User: What surface does this minibinder cover on its target, a bacteriophage protein?

Target: MSCDKKRLAFVYLFEYKYMQSDEKPLFWVGSSKKDLCALPAEVRQFFGHALDVAQRGSHHQAAKVLRSFGGAGVLEIVEDDAAGTYRAVYTVRYREAVFVLHCFQKKSKCGIATPSEEMDIVRSRLKVVEILAKELRSGKTYH

Starting binder: SAVRLFLQIAMQSDDNDPILQEFREAVYRVIQRYADEGGSREDLERQVRELIREFFARAEAAAQ

Computed backbone of the complex, before any changes:
Amino acid sequence: MSCDKKRLAFVYLFEYKYMQSDEKPLFWVGSSKKDLCALPAEVRQFFGHALDVAQRGSHHQAAKVLRSFGGAGVLEIVEDDAAGTYRAVYTVRYREAVFVLHCFQKKSKCGIATPSEEMDIVRSRLKVVEILAKELRSGKTYH
Amino acid sequence: SAVRLFLQIAMQSDDNDPILQEFREAVYRVIQRYADEGGSREDLERQVRELIREFFARAEAAAQ
């Protein structure tokens, strides 16, 4: 009884909160939140700001579209720090949420495109995003 | 669907709850495996439903 009531309240508060807001929720895919939290403080603050801008339906001035993902609306933002160059990859095409796909440090060799290993992680996590986004859209069309 | 209910729970703003964090990670791994390896949607739903049941049981126990 009380577990079912807590479960219903949990769901109701979530729907009420996001129906009352013009801000998209943020969903951290895989280990992306842990990875971002492990970055230097100033880098974390910069990426956090860029994600907040995306949640409000805008795009950060420095964000670039990753063309290799076609029409998926996948953005990358880059920030330099004393210890290196850091990247965050996230989506903005889904009305339902901003999905944070991957946060990582670029290897120090300059001029090299993002390593294929990091892009494979992004591709793998996009498969999960497609499943999750379909579920969110189905809920919105529920009678 | 159990995946939809998971999403509604997982998008809560309270990221400081370790029971919620462990739950998100457990469900993510099940969904990632389904996305990578395939399998029946029924099996995915069953696994996620069980994790949701365990989450609410743990959350209730912690509140007592």
């Amino acid at each position: 009884m009380s577990c079912d009531k807590k479960r219903l309240a949990f769901v109701y508060l979530f729907e009420y909160k996001y129906m009352q807001s013009d801000e998209k929720p943020l969903f951290w895919v895989g280990s992306s939140k842990k990875d971002l939290c492990a970055l230097p403080a100033e880098v974390r603050q910069f990426f956090g700001h860029a994600l907040d801008v995306a949640q409000r339906g805008s795009h950060h001035q420095a964000a670039k579209v990753l063309r290799s993902f076609g029409g998926a609306g996948v953005l990358e933002i880059v920030e330099d720090d004393a210890a290196g160059t850091y990247r965050a990859v996230y989506t903005v095409r889904y009305r339902e949420a901003v999905f944070v796909l991957h946060c990582f440090q670029k290897k120090s060799k300059c001029g090299i495109a993002t390593p294929s290993e990091e892009m494979d992680i992004v591709r793998s996590r996009l498969k999960v995003v497609e499943i999750l986004a379909k579920e969110l859209r189905s809920g919105k069309t529920y009678h | 669907s159990a995946v939809r209910l998971f999403l509604q729970i997982a998008m809560q703003s309270d990221d400081n709850d370790p029971i919620l964090q462990e739950f998100r990670e457990a469900v993510y791994r099940v969904i990632q495996r389904y996305a990578d390896e395939g399998g029946s949607r029924e099996d995915l739903e069953r696994q996620v439903r069980e994790l949701i049941r365990e989450f609410f049981a743990r959350a209730e126990a912690a509140a007592q």

Expert: Its three helices cover a largely hydrophobic patch, where target Phe27 on a strand is joined by helical Phe14, Val128, Ile131, Leu132 and Leu136. Target Lys33, Lys34 and Glu135 add charge. All structures and binding outcomes here come from evaluating computed models, not from measurement.

User: Binder Leu5 grazes target Val11, Ala57 has no steady partner, and Glu60 rests on target Cys3. Would switching to L5V/A57V/E60L improve binding?

Expert: No, a predicted setback. None of the new side chains holds a contact, so losing those peripheral interactions may be the cost.

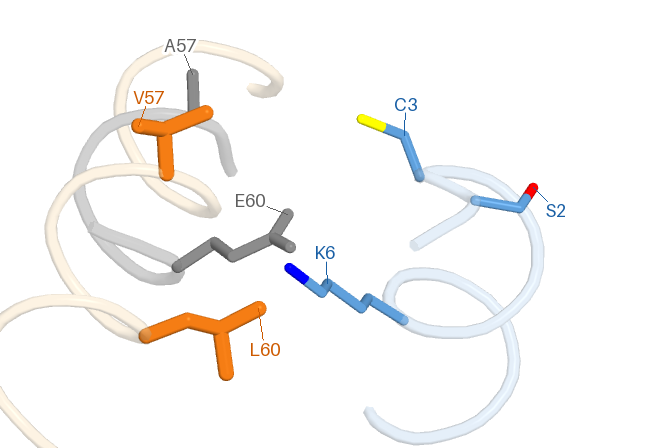
E60L and A57V near target Ser2, Cys3 and Lys6, with old side chains gray, new ones orange and target residues blue. Throughout, dashed lines are the polar contacts of just the one model drawn; some don't hold up in repeat predictions, and the text doesn't count them.

User: Binder Val3 touches target Glu135, Met11 meets target Phe14, Pro25, Phe27 and Leu136, and Gln32 hydrogen-bonds to target Ser124. Would V3I/M11E/Q32R bind any differently?

Expert: Yes, far more weakly in the prediction, with no reliable placement. Burying a charge in Met11's hydrophobic site is a plausible cause.

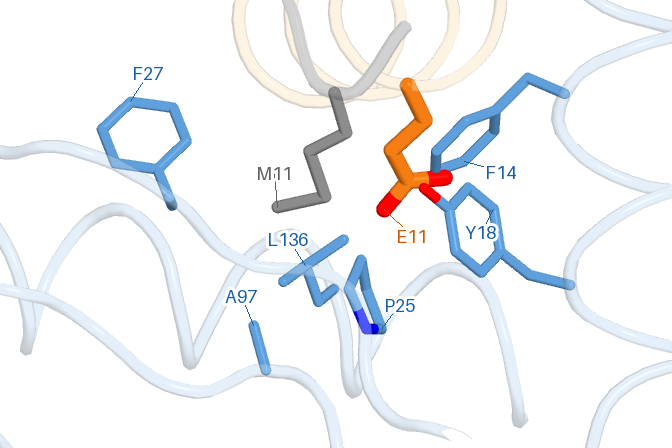
M11E overlaid on the earlier pose, near target Phe14, Pro25 and Phe27.

User: Categorise R4F/R24N/R41Y. Binder Arg4 touches target Gly139, Arg24 has no steady partner, and Arg41 forms a salt bridge with target Glu135.

Expert: Predicted affinity-enhancing, making it the best design so far. In the first helix, Phe4 covers target Leu136 and Gly139, and Ala10 gains target Phe27. Tyr41 packs against and hydrogen-bonds to target Glu135, while Asn24 stays free. Added hydrophobic packing probably helps.

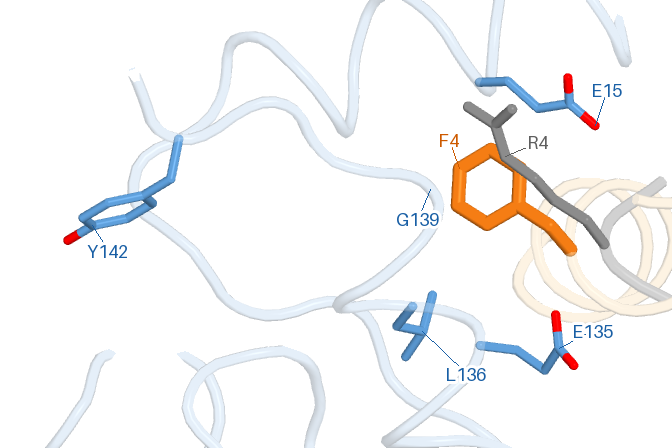
R4F beside target Glu135, Leu136 and Gly139.

User: Binder Phe6 lies against target Phe27, and loop residue Asp15 now just brushes target Lys33. Would adding F6S/D15N improve on that design?

Expert: No, it is a computed step back. Both contacts vanish, the binder shifts, and its Ala10 leaves target Phe27. Serine is probably too small and polar to replace the ring.

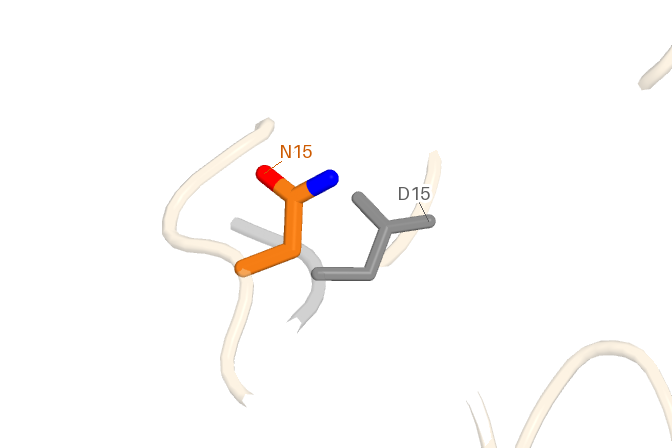
D15N, with no target residue close enough to draw.

User: Binder Gln8 skims target Glu15, while Leu5 and Asp17 lack steady partners. Would L5I/Q8R/D17L change binding?

Expert: Yes, it is expected to bind far more weakly. No dependable pose emerges, and the sparse original contacts don't explain why.

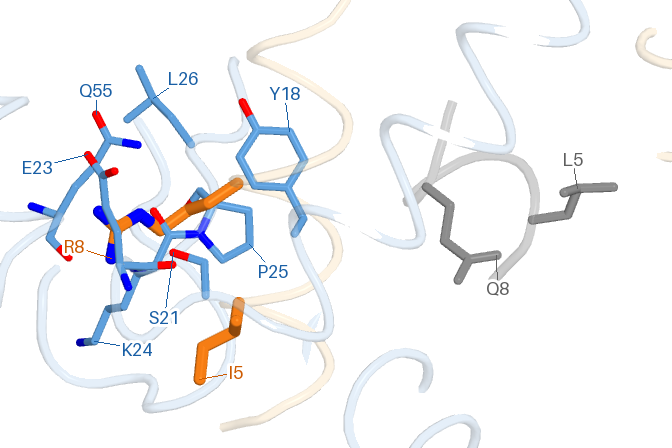
Q8R and L5I overlaid on the earlier pose, with target Tyr18, Glu23, Lys24 and Pro25.

User: How would you class F4R/M11Q/Q32R? Binder Phe4 covers target Leu136 and Gly139, Met11 target Pro25 and Phe27, and Gln32 target Ser124 and Val128.

Expert: As affinity-reducing in the models. Arg4 trades target Leu136 for a salt bridge to Glu15. Gln11 adds target Phe14 and a hydrogen bond to Leu26's backbone, while Arg32 loses target Ser124. The new polar bonds apparently don't repay those losses.

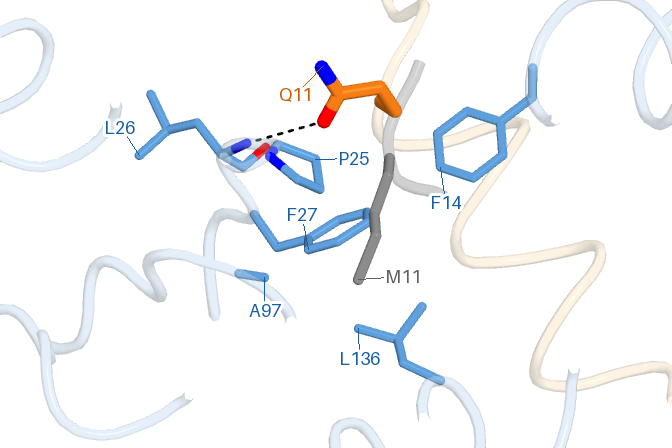
M11Q among target Phe14, Pro25, Leu26 and Phe27.

User: F4R/Q32R/A59K keeps Met11 and instead changes binder Ala59, which has no steady contact. Would it beat the best design so far?

Expert: No, a modelled setback. Arg4 hydrogen-bonds to the backbone of target Leu136, Arg32 retains target Ser124 and Val128, and Lys59 stays free. Losing the Phe4 ring may hurt, as may binder Glu45 approaching the like-charged target Glu135.

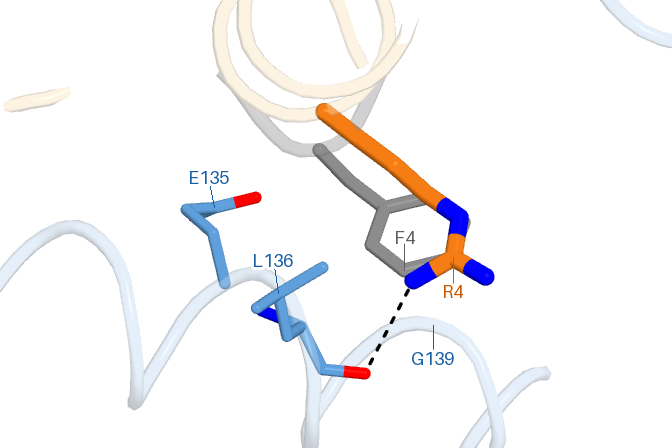
F4R near target Glu135, Leu136 and Gly139.

User: Binder Leu5, Ser13 and Ala59 make no lasting contacts. Would L5K/S13E/A59D bind differently?

Expert: Yes, predicted binding is much weaker. Glu13 and Asp59 form salt bridges with target Lys17 and Arg7 respectively, and Lys5 finds no partner. The binder also shifts, so those bridges may come at the expense of overall fit.

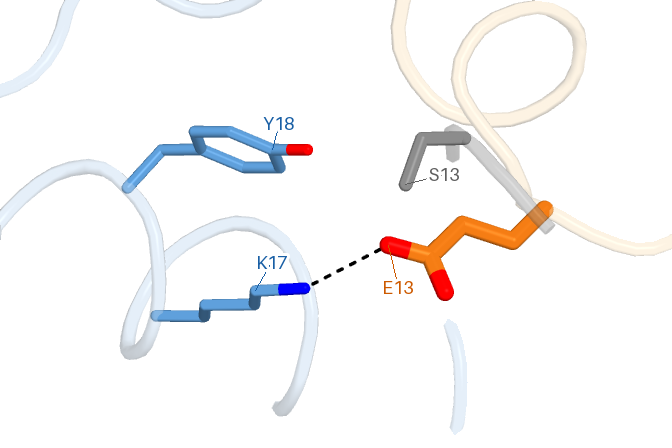
S13E beside target Lys17 and Tyr18.

User: Categorise V3I/Q32L. Binder Val3 touches target Glu135, and Gln32, in the second helix, hydrogen-bonds to target Ser124 and leans on Val128.

Expert: Affinity-enhancing by prediction, and both mutations are kept. Ile3 retains target Glu135, and Leu32 packs against target Ser124 and Val128. Binder Phe6, Glu25 and Tyr28 gain target Leu132, Ser31 and Arg125 respectively, though Ala35 leaves target Lys127. Nonpolar packing may suit position 32 better than hydrogen bonding, but Ile3 could contribute too.

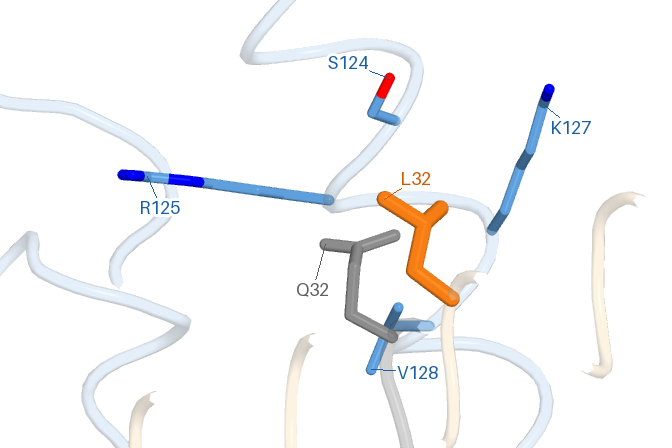
Q32L against target Ser124, Arg125, Lys127 and Val128.

User: Binder Phe4 still covers target Leu136 and Gly139, and Glu25 touches target Ser31 and pairs with Lys34. Would F4I/E25Q be an upgrade?

Expert: No, it loses ground in the prediction. Ile4 reaches target Glu135 and Leu136 but not Gly139, and Gln25 disengages. The smaller side chain and missing salt bridge could both matter.

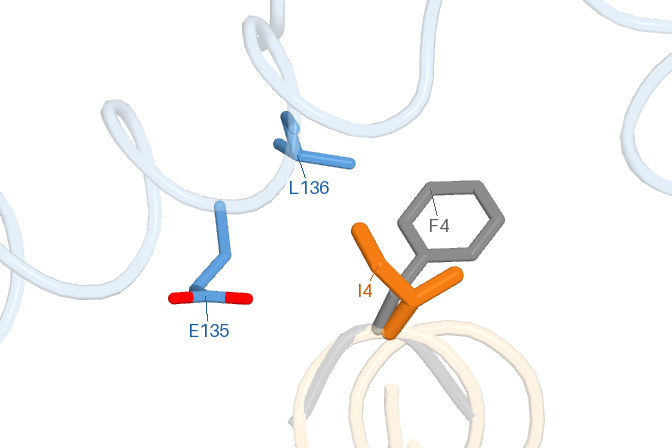
F4I near target Glu135 and Leu136, with the old binder overlaid on the new pose.

User: Would F6D/E25V alter binding? It replaces that same Glu25, plus binder Phe6, which sits against target Phe27 and Leu132.

Expert: Yes, computed binding is far weaker, with no trustworthy pose. Aspartate probably fits that hydrophobic patch poorly, and valine cannot form the salt bridge.

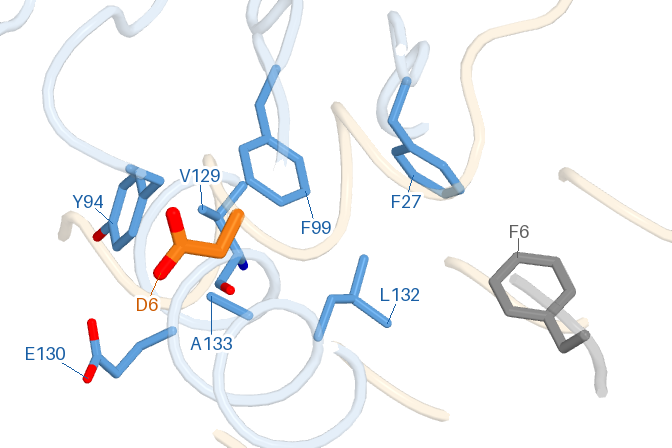
F6D overlaid on the earlier pose, near target Phe27, Phe99 and Leu132.

User: Where does M11L/D15P fall? Binder Met11 touches target Pro25 and Phe27, and Asp15 currently forms a salt bridge with target Lys33.

Expert: It is predicted to enhance affinity and becomes the best design so far. Leu11 contacts target Phe14, Pro25 and Phe27, and Pro15 rests on target Lys33. Binder Asn24 now hydrogen-bonds to the backbone of target Trp28 and Gly30. Leucine may fill its site better, while proline may stiffen the loop.

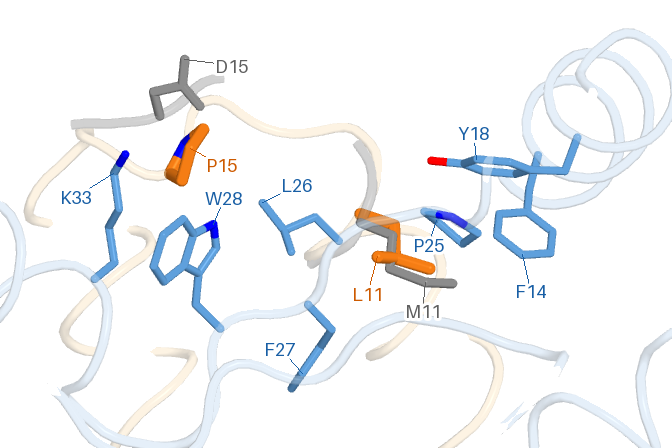
M11L and D15P near target Phe14, Pro25, Phe27 and Lys33, with the old binder overlaid on the new pose.

User: Binder Leu5 now touches target Arg7, and Leu32 covers target Ser124 and Val128. Would moving to L5Y/L32E help?

Expert: No, an expected setback. Tyr5 meets target Phe10, and Glu32 hydrogen-bonds to target Ser124 while touching Val128. Binder Phe6 and Ala10 lose their hydrophobic contacts, which may explain the decline, along with placing a charge against valine.

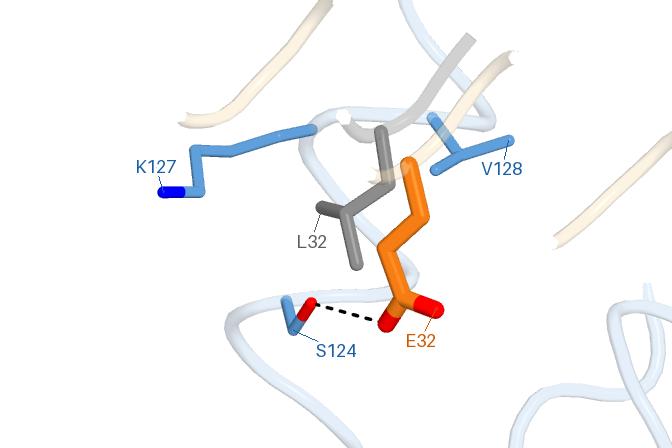
L32E beside target Ser124, Lys127 and Val128.

User: Would L7W/Q12K/L32Q bind differently? Besides Leu32, it changes binder Leu7, nestled against target Phe27, Leu132 and Leu136, and Gln12, which meets target Phe10, Leu13 and Phe14.

Expert: Yes, far more weakly as modelled. Trp7 trades target Leu132 for Ala97, Lys12 moves toward target Glu15 and Tyr18, and Gln32 hydrogen-bonds to target Ser124 again. The binder shifts and sheds packing along its first helix, perhaps because tryptophan is too bulky.

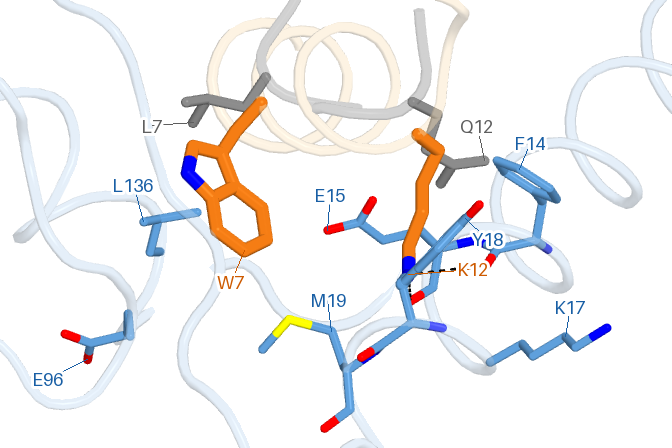
L7W and Q12K near target Phe14, Glu15, Tyr18 and Leu136.

User: Categorise I31W/L32S. Binder Ile31 lies against target Val128 and Ile131, next to Leu32 on target Ser124 and Val128.

Expert: Strongly affinity-reducing in the prediction, with no convincing placement. Tryptophan may crowd the target helix while serine removes nonpolar cover.

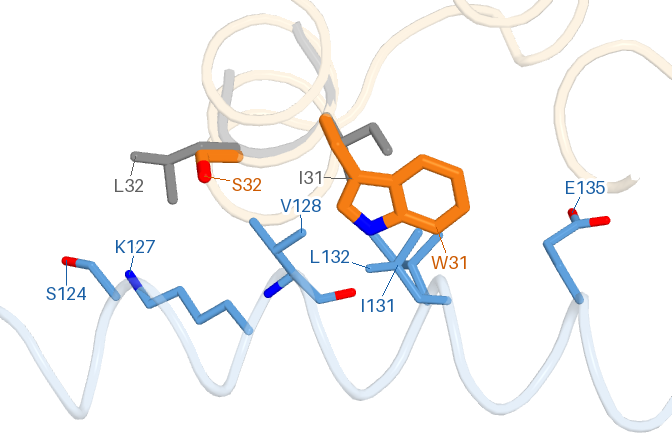
I31W and L32S overlaid on the earlier pose, near target Ser124, Val128 and Ile131.

User: Binder Phe6 contacts target Phe27 and Leu132, and Phe56, in the third helix, contacts target Lys6 and Phe10. Would F6M/F56I improve things?

Expert: No, predicted binding falls. Met6 only grazes target Leu132, Ile56 disengages, and binder Leu5, Ile9 and Leu11 lose some packing. The rings probably supply reach and breadth that their replacements lack.

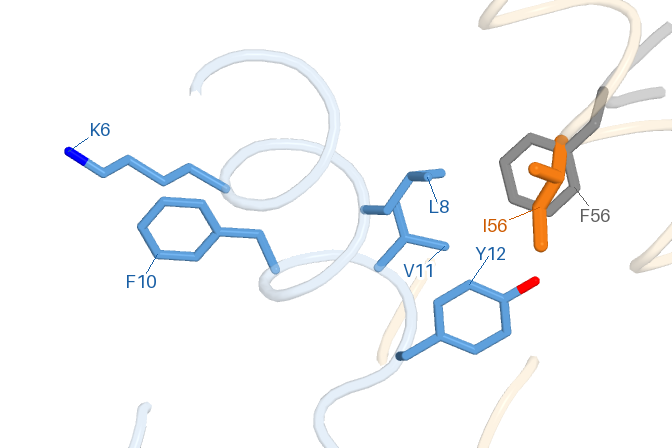
F56I near target Lys6, Phe10 and Val11.

User: Which design is best overall?

Expert: The one carrying V3I/R4F/M11L/D15P/R24N/Q32L/R41Y, predicted to bind far better than the start, with a confidently modelled interface.

Its sequence: SAIFLFLQIALQSDPNDPILQEFNEAVYRVILRYADEGGSYEDLERQVRELIREFFARAEAAAQ

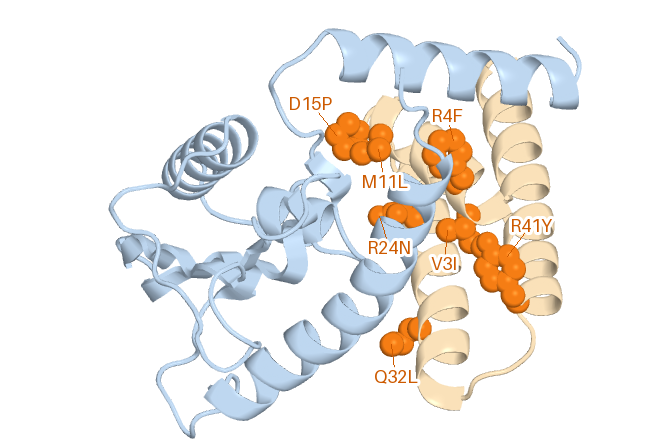
The final complex, with the target pale blue, the binder pale orange and mutated side chains as orange spheres.

User: What does this target want from a binder?

Expert: The predictions favor well-fitted hydrophobic side chains, though the mutations come in groups, so individual roles are inferred. On the binder's first helix, that means aromatic Phe4 and Phe6 with medium-sized Leu7 and Leu11, covering target Phe14, Phe27, Leu132 and Leu136. On the second, aliphatic Ile31 and Leu32 join Tyr28 around target Val128. On the third, aromatic Phe56 reaches target Phe10.

Around this core, they favor binder Asn24 bonding to the target backbone, Glu25 pairing with target Lys34, Tyr41 bonding to target Glu135, and proline at loop position 15. They disfavor charges at binder positions 4, 6, 11 and 32, tryptophan at 7 or 31, removal of the interface rings, and salt bridges gained at the expense of fit.